Biochemist: An aspartate sits on a helix of our target, a Streptomyces HD domain-containing protein, with glutamates and leucines nearby. The binder facing it is a nanobody, numbered sequentially along its chain.

The target sequence is: MELRSAEELMDLLYACPPDARAHALRTAALLRRRHPADKELQVAGLVHGIGRLLRPGGVDGAADPAADAVRALLGERVSRLLRQHAAPADGRLSEEDALSLRQAAEEARAAGFDAGVLEDWRTVLELVAAGNYRLRTVD

The starting binder is: QVQLVESGGGLVQPRGSLRLSCAASGFTFRIVVMSWYRQAPGKEREMVSTILSEVGNTNYSDSVKGRFTISRDNAKNTVYLHMNSLKPEDTAVYYCNAHAGGRGPWGQGTQVTVSS

Here is the predicted structure of the unmutated complex.
């Protein structure tokens, strides 16, 4: 499945189970605190868990459906961060941003804080998508 | 204009079954999620079930898991809710939706009443 708009992505995030949605929000919030200017990294944190929702029958596999689903909408960097974050923990990550994403996701799983509501992220998603569109259409 | 038409509700005995249908039309965007919600008197509208359009993965609220089944006809933008082992607590107006997260637009809904 390839997402075509921020509205489609928002619907997918809202369709996540409540625990998964809370984890996504906490991950994004941690990344926003640590990297306030890096909206692509924050959005990668928000969407990093949608792969389980997209797999047929919910079964884990070798494919990374989250990275593929967001590539056209959110750009190659966000897609690459999701792929690298999913790599085995013990030695495959060469980028500090992918390590930051994985660390935030792990911390968010243990966290219990209220990270707000998904709707607050719509504008940030639209900003990242708009930035990606301009990069793809530069002549 | 977007239209959602729910049908199939009625009065049913406990442990009975019903099949709800929802036809969606007039959309100008690709529908990636369809969902069922319900609203009992004096309560807020709550999610019952969701289904993804392409992969067909489903999710259910804990209160209906194992008893209700959502399905979809993608060609007709129609979603179904097969309700089994009905309980009085399932009494509500049932709404379908072409979004997740409880956003409109909403149809008139279809009343399900399970006798006590």

Structural biologist: That aspartate is the target's D11, which the binder's CDR3 meets through H99, A100 and R103. CDR1 lies by the target's N-terminus and E8, and CDR2 by its L12 and L53 to R55. All structures and effects here are modelled, so they are plausible but unconfirmed.

Biochemist: With the starting binder as the reference, is L52S/E54Y/N59S predicted to bind more tightly or more loosely?

Structural biologist: Far more loosely, by the prediction. In the reference, the binder's L52 rests against the target's L12 and L53, E54 against its M1, and N59 grazes its A15 and P17. The variant has no reliable placement. Serine may be too small and polar for those leucines, but no replacement is isolated.

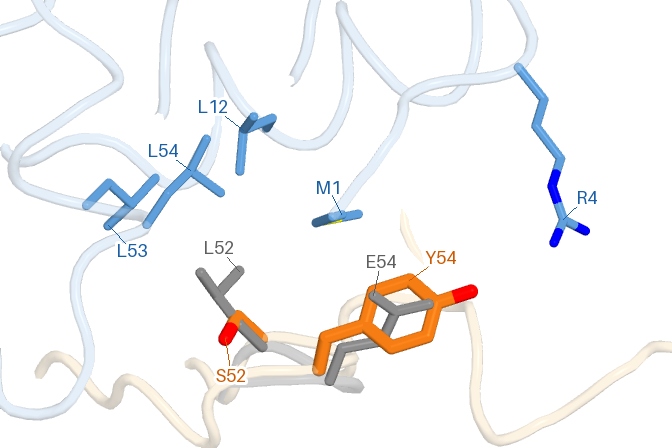
E54Y and L52S laid onto the reference pose near the target's M1, L12 and L53, with old side chains gray, new ones orange and target residues blue. The close-ups each come from a single predicted structure, whose polar contacts are dashed; only those that persist from model to model count as bonds in the text.

Biochemist: Is V33S/L52I expected to increase affinity?

Structural biologist: No; a large decrease is expected. The binder's V33 lies against the target's D11 and A15, and L52 against its leucines. The model cannot settle on a pose for this variant, so there are no new contacts to explain the loss.

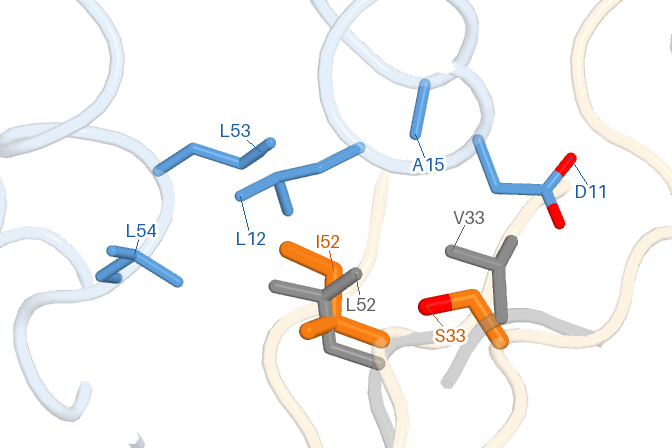
V33S and L52I laid onto the reference pose beside the target's D11, L12, A15 and L53.

Biochemist: Evaluate G101E/R103K.

Structural biologist: Predicted affinity falls sharply, again without a trustworthy pose. The binder's G101 only brushes the target's Y14, while R103 forms salt bridges with its E7 and D11. Lysine keeps the charge, but the added glutamate may be repelled by that acidic surface.

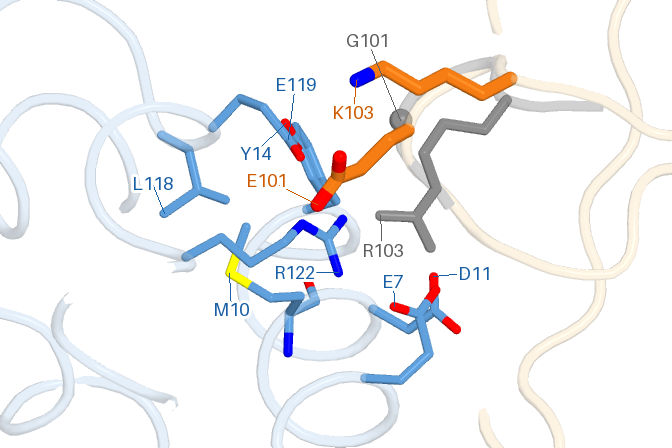
R103K and G101E laid onto the reference pose near the target's E7, D11, Y14 and R122.

Biochemist: Does F29H/N57T/H99R bind more tightly or more loosely in the model?

Structural biologist: More tightly, as modelled, so it becomes the reference. The binder's R99 turns histidine's hydrogen bond to the target's D11 into a salt bridge and leans on Y14. T57 hydrogen-bonds to the target's L54 backbone, where asparagine reached L53 and R55. Binder position 29 has no lasting contact either way. The pose shifts, and the binder's G101 backbone also bonds to D11. Pairing opposite charges plausibly helps, though the three replacements share the credit.

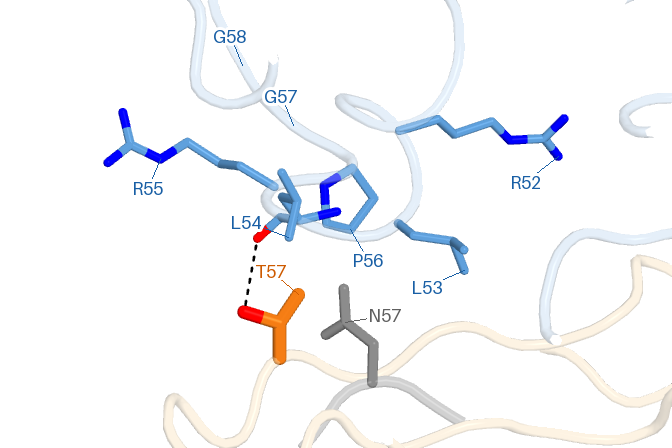
N57T beside the target's L53, L54, R55 and P56.

Biochemist: Should we expect V32P/T57S to raise affinity?

Structural biologist: No; a steep drop is expected, and the binder's placement becomes uncertain. Its V32 has been touching the target's M1, E8 and D11, and T57 its L54 backbone and P56. Proline may distort CDR1, and serine lacks threonine's methyl group; either could matter.

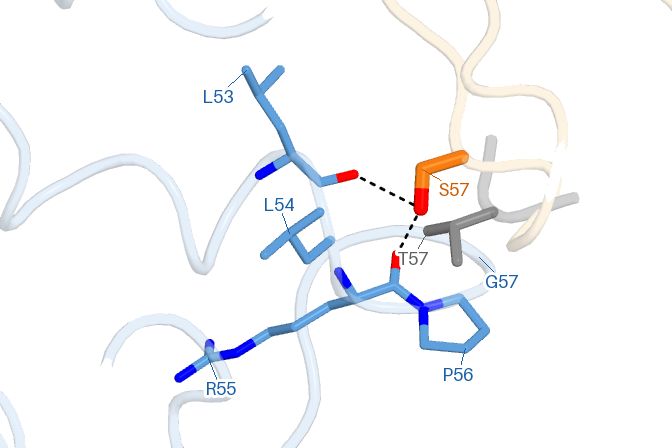
T57S near the target's L54, R55 and P56.

Biochemist: Assess the effect of R30A/G102R.

Structural biologist: Computed affinity decreases greatly. The binder's R30 has a salt bridge to the target's E8 and a hydrogen bond to its E2 backbone; alanine merely grazes E8. The binder's R102 loses glycine's backbone bond to D11 and finds no stable partner, and the pose moves. Losing polar anchors on both loops probably explains it.

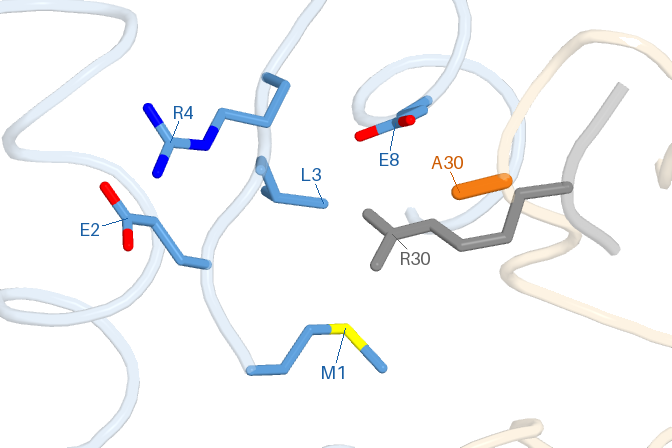
R30A beside the target's E2, R4 and E8.

Biochemist: Is V32F/E54W predicted to bind more tightly or more loosely?

Structural biologist: The prediction is much looser binding. The binder's F32 keeps the target's M1 but trades E8 and D11 for L3 and L12, while W54 lies more fully against M1 than glutamate does. The pose shifts, and the binder's L52 and T57 lose the target's L54. The rings seem to gain hydrophobic contact at the expense of the overall fit.

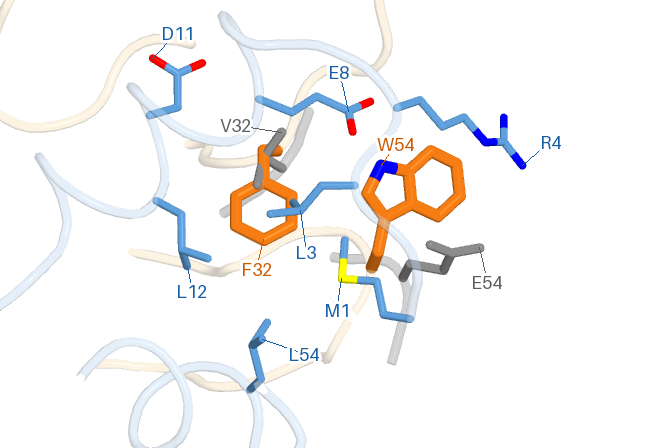
V32F and E54W near the target's M1, L3, E8 and L12.

Biochemist: Is an increase in affinity expected from L52I/T57N?

Structural biologist: No; little change is expected, and the reference stays. The binder's I52 keeps only the target's L53, losing L12 and L54, while N57 extends its hydrogen bonding to the target's backbone from L53 to R55. The loss and gain may cancel.

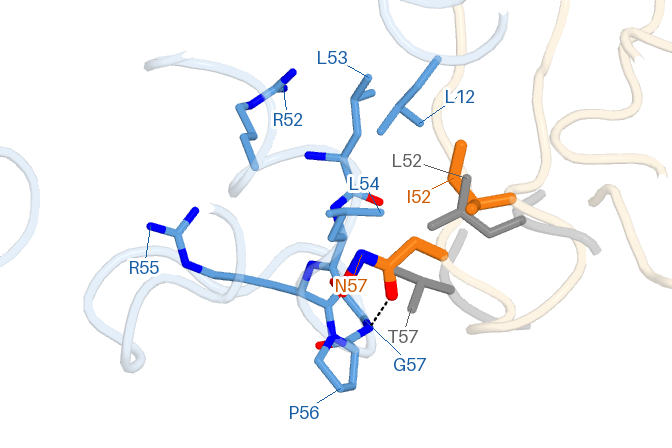
T57N and L52I beside the target's L12 and L53 to P56.

Biochemist: Evaluate A100L/G101E.

Structural biologist: Modelled affinity drops a long way. The binder's L100, like alanine, hardly reaches the target's D11. E101 keeps the backbone bond to D11 but puts a negative charge beside the target's E7, and the binder's R99 loses its salt bridge. Repulsion is a likely cause, consistent with the earlier G101E variant.

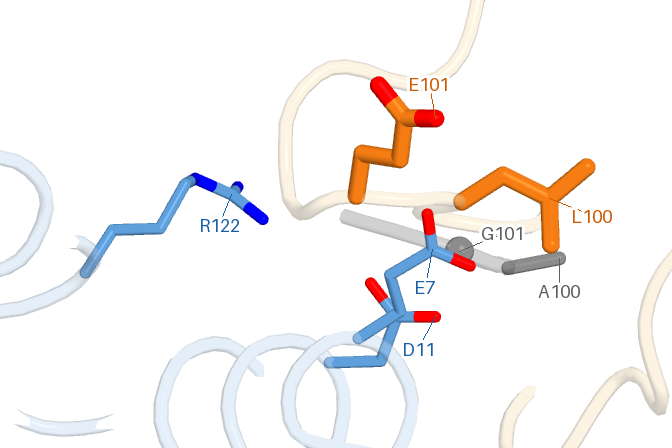
G101E and A100L near the target's E7, D11 and R122, with the old binder laid onto the new pose.

Biochemist: On the present reference, is V33S/L52I predicted to bind more tightly or more loosely?

Structural biologist: More tightly, the model says, and both replacements are carried forward. The binder's S33 only skims the target's D11 and A15, where valine rests on A15. I52 keeps the target's L12 and L53 but releases L54, as does T57, which now bonds to the L53 and R55 backbone. The binder's R30 gains the target's M1. These contacts hardly explain the gain. The same pair fares badly in the starting binder, so its effect evidently depends on F29H/N57T/H99R.

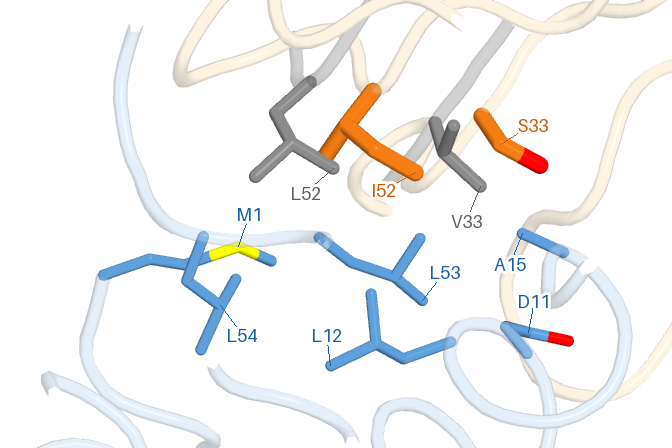
L52I and V33S beside the target's L12, A15, L53 and L54.

Biochemist: Is R30Y/G102Y expected to improve affinity?

Structural biologist: No; a decrease is expected. The binder's Y30 touches the target's E8 but gives up arginine's salt bridge and its bond to the E2 backbone. Y102 hydrogen-bonds to the target's D11 and lies against Y14, which apparently does not compensate.

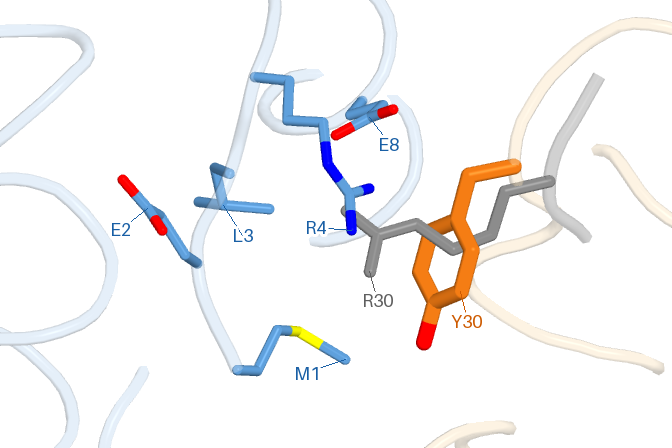
R30Y near the target's M1, E2, R4 and E8.

Biochemist: What is the effect of V55T/R99N?

Structural biologist: Predicted affinity decreases. The binder's T55 stays against the target's L54 and adds a hydrogen bond to its L53 backbone. N99 still touches the target's D11 but loses the salt bridge and Y14, and the binder's G101 and G102 lose their bonds to D11. Arginine may therefore help hold CDR3 around the aspartate.

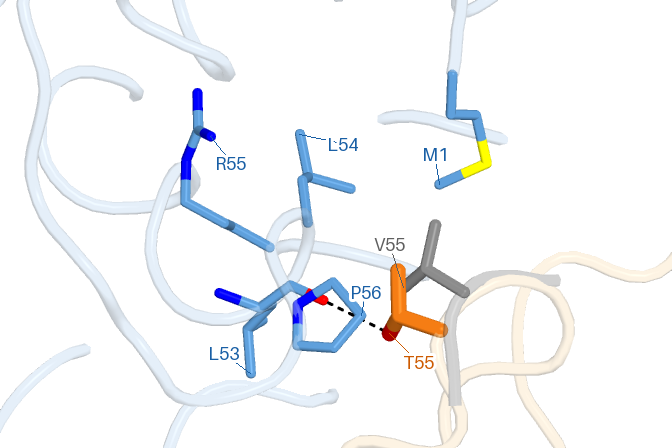
V55T beside the target's L53 and L54.

Biochemist: Does the model have I52F/T57N/R99I binding more tightly or more loosely?

Structural biologist: Far more loosely in the model, with no dependable pose. The binder's I99 cannot replace arginine's salt bridge to the target's D11, and F52 may crowd the target's L12 and L53. N57 could in principle keep threonine's backbone bonds, but its part cannot be separated.

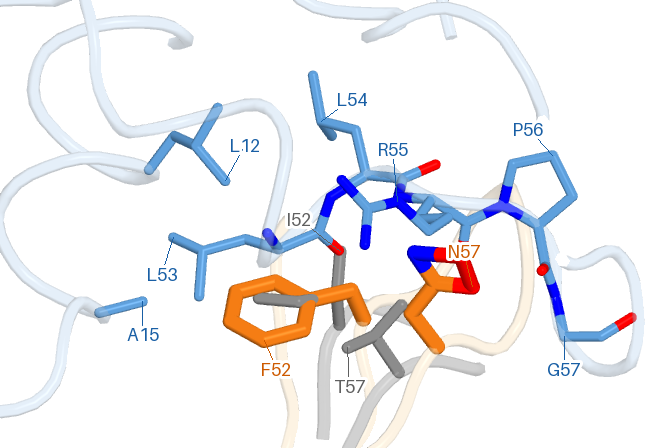
T57N and I52F near the target's L12, L53 and R55.

Biochemist: Is E54D/T57I expected to increase affinity?

Structural biologist: No; a large decrease is expected. The binder's D54 touches the target's M1 just as glutamate does. I57 lies along the target's L53, R55 and P56, but without a hydroxyl it loses threonine's hydrogen bonds to the backbone, which is the likelier cost.

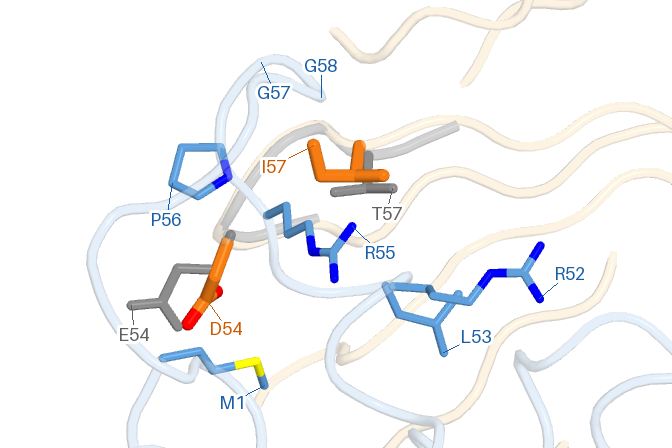
T57I and E54D beside the target's M1, L53, R55 and P56.

Biochemist: Evaluate T57N/R99H.

Structural biologist: Computed affinity falls steeply. The binder's N57 keeps the bonds to the target's L53 and R55 backbone, though it no longer nestles against L53. H99 hydrogen-bonds to the target's D11 but loses the salt bridge and Y14. Since T57N is tolerated earlier alongside R99, I suspect mainly the missing arginine.

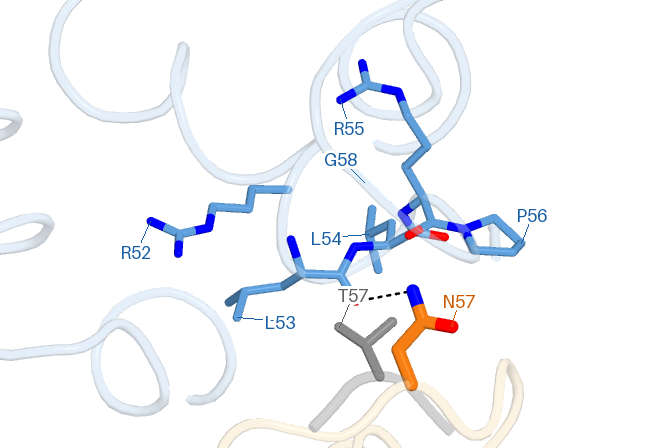
T57N beside the target's L53, L54 and R55.

Biochemist: Is R30D/E54D predicted to bind more tightly or more loosely?

Structural biologist: More loosely, by the prediction. The binder's D30 forms a salt bridge with the target's R4, where arginine faces a like charge, but gives up the target's E8, E2 and M1. D54 still touches M1, while the binder's V32 loses it. The new charge pair seems worth less than arginine's wider reach.

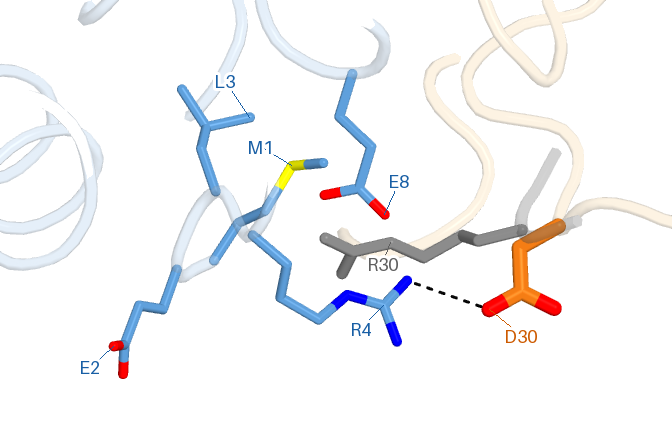
R30D near the target's E2, R4 and E8.

Biochemist: Is S53V/A100S expected to raise affinity?

Structural biologist: Yes, an increase is expected, and this becomes the reference. The binder's S100 hydrogen-bonds through its backbone to the target's D11, which alanine scarcely reaches. Binder position 53 has no persistent target contact as serine or valine. The added bond is the visible gain, though valine could help indirectly by shaping CDR2.

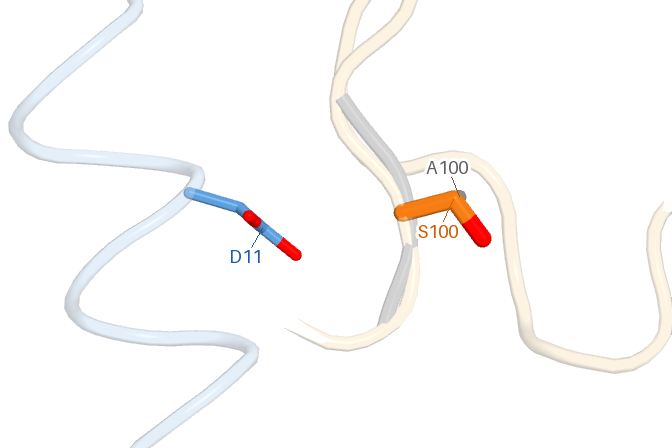
A100S beside the target's D11.

Biochemist: Assess V55S/G101N.

Structural biologist: There is no discernible effect on predicted affinity, so the reference stands. The binder's S55 stays against the target's L54, like valine, and adds a bond to its L53 backbone. N101 preserves glycine's backbone bond to the target's D11. Both positions seem to tolerate these neutral, polar side chains.

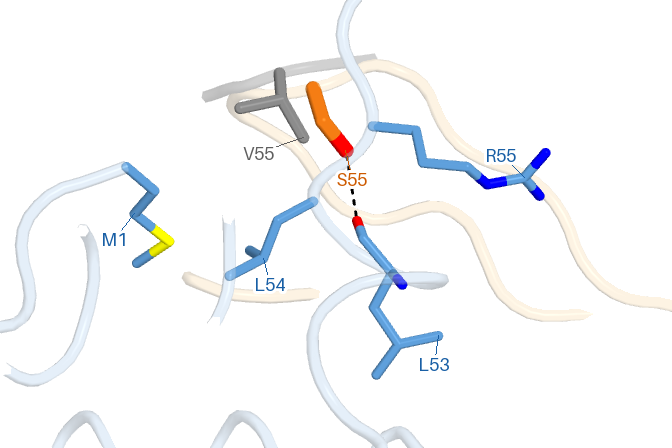
V55S beside the target's L53 and L54.

Biochemist: Which design is best overall?

Structural biologist: The one carrying F29H/V33S/L52I/S53V/N57T/H99R/A100S. It is predicted to bind far better than the starting binder, with a confidently modelled interface.

Its sequence is: QVQLVESGGGLVQPRGSLRLSCAASGFTHRIVSMSWYRQAPGKEREMVSTIIVEVGTTNYSDSVKGRFTISRDNAKNTVYLHMNSLKPEDTAVYYCNARSGGRGPWGQGTQVTVSS

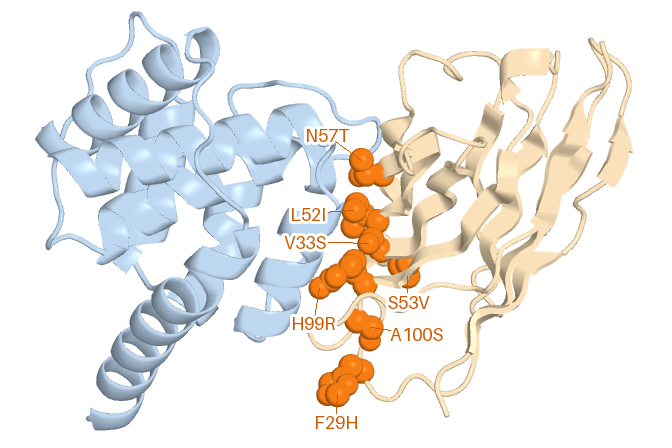
The final complex, with the target pale blue, the binder pale orange and side chains that differ from the start as orange spheres.

Biochemist: What does this target want from a binder?

Structural biologist: The predictions favor surrounding the target's D11. Arginine at binder position 99 supplies a salt bridge and contact with the target's Y14, while the backbone of S100, G101 and G102 supplies hydrogen bonds. A second arginine, at binder position 30, ties down the target's E8 and E2 backbone.

Elsewhere they favor modest side chains: valine at binder position 32 against the target's M1, E8, D11 and L12; an aliphatic residue such as isoleucine at 52 against its L12 and L53; and a hydrogen-bond donor, preferably threonine, at 57 for its L53 and R55 backbone. Binder position 55, against the target's L54, accepts valine or serine.

They disfavor losing either arginine, placing glutamate at binder position 101 near the target's E7, putting proline at 32 or aromatic rings at 32, 52 or 54, and making 57 purely hydrophobic. These lessons come from combined replacements, whose effects can reverse when the rest of the binder changes.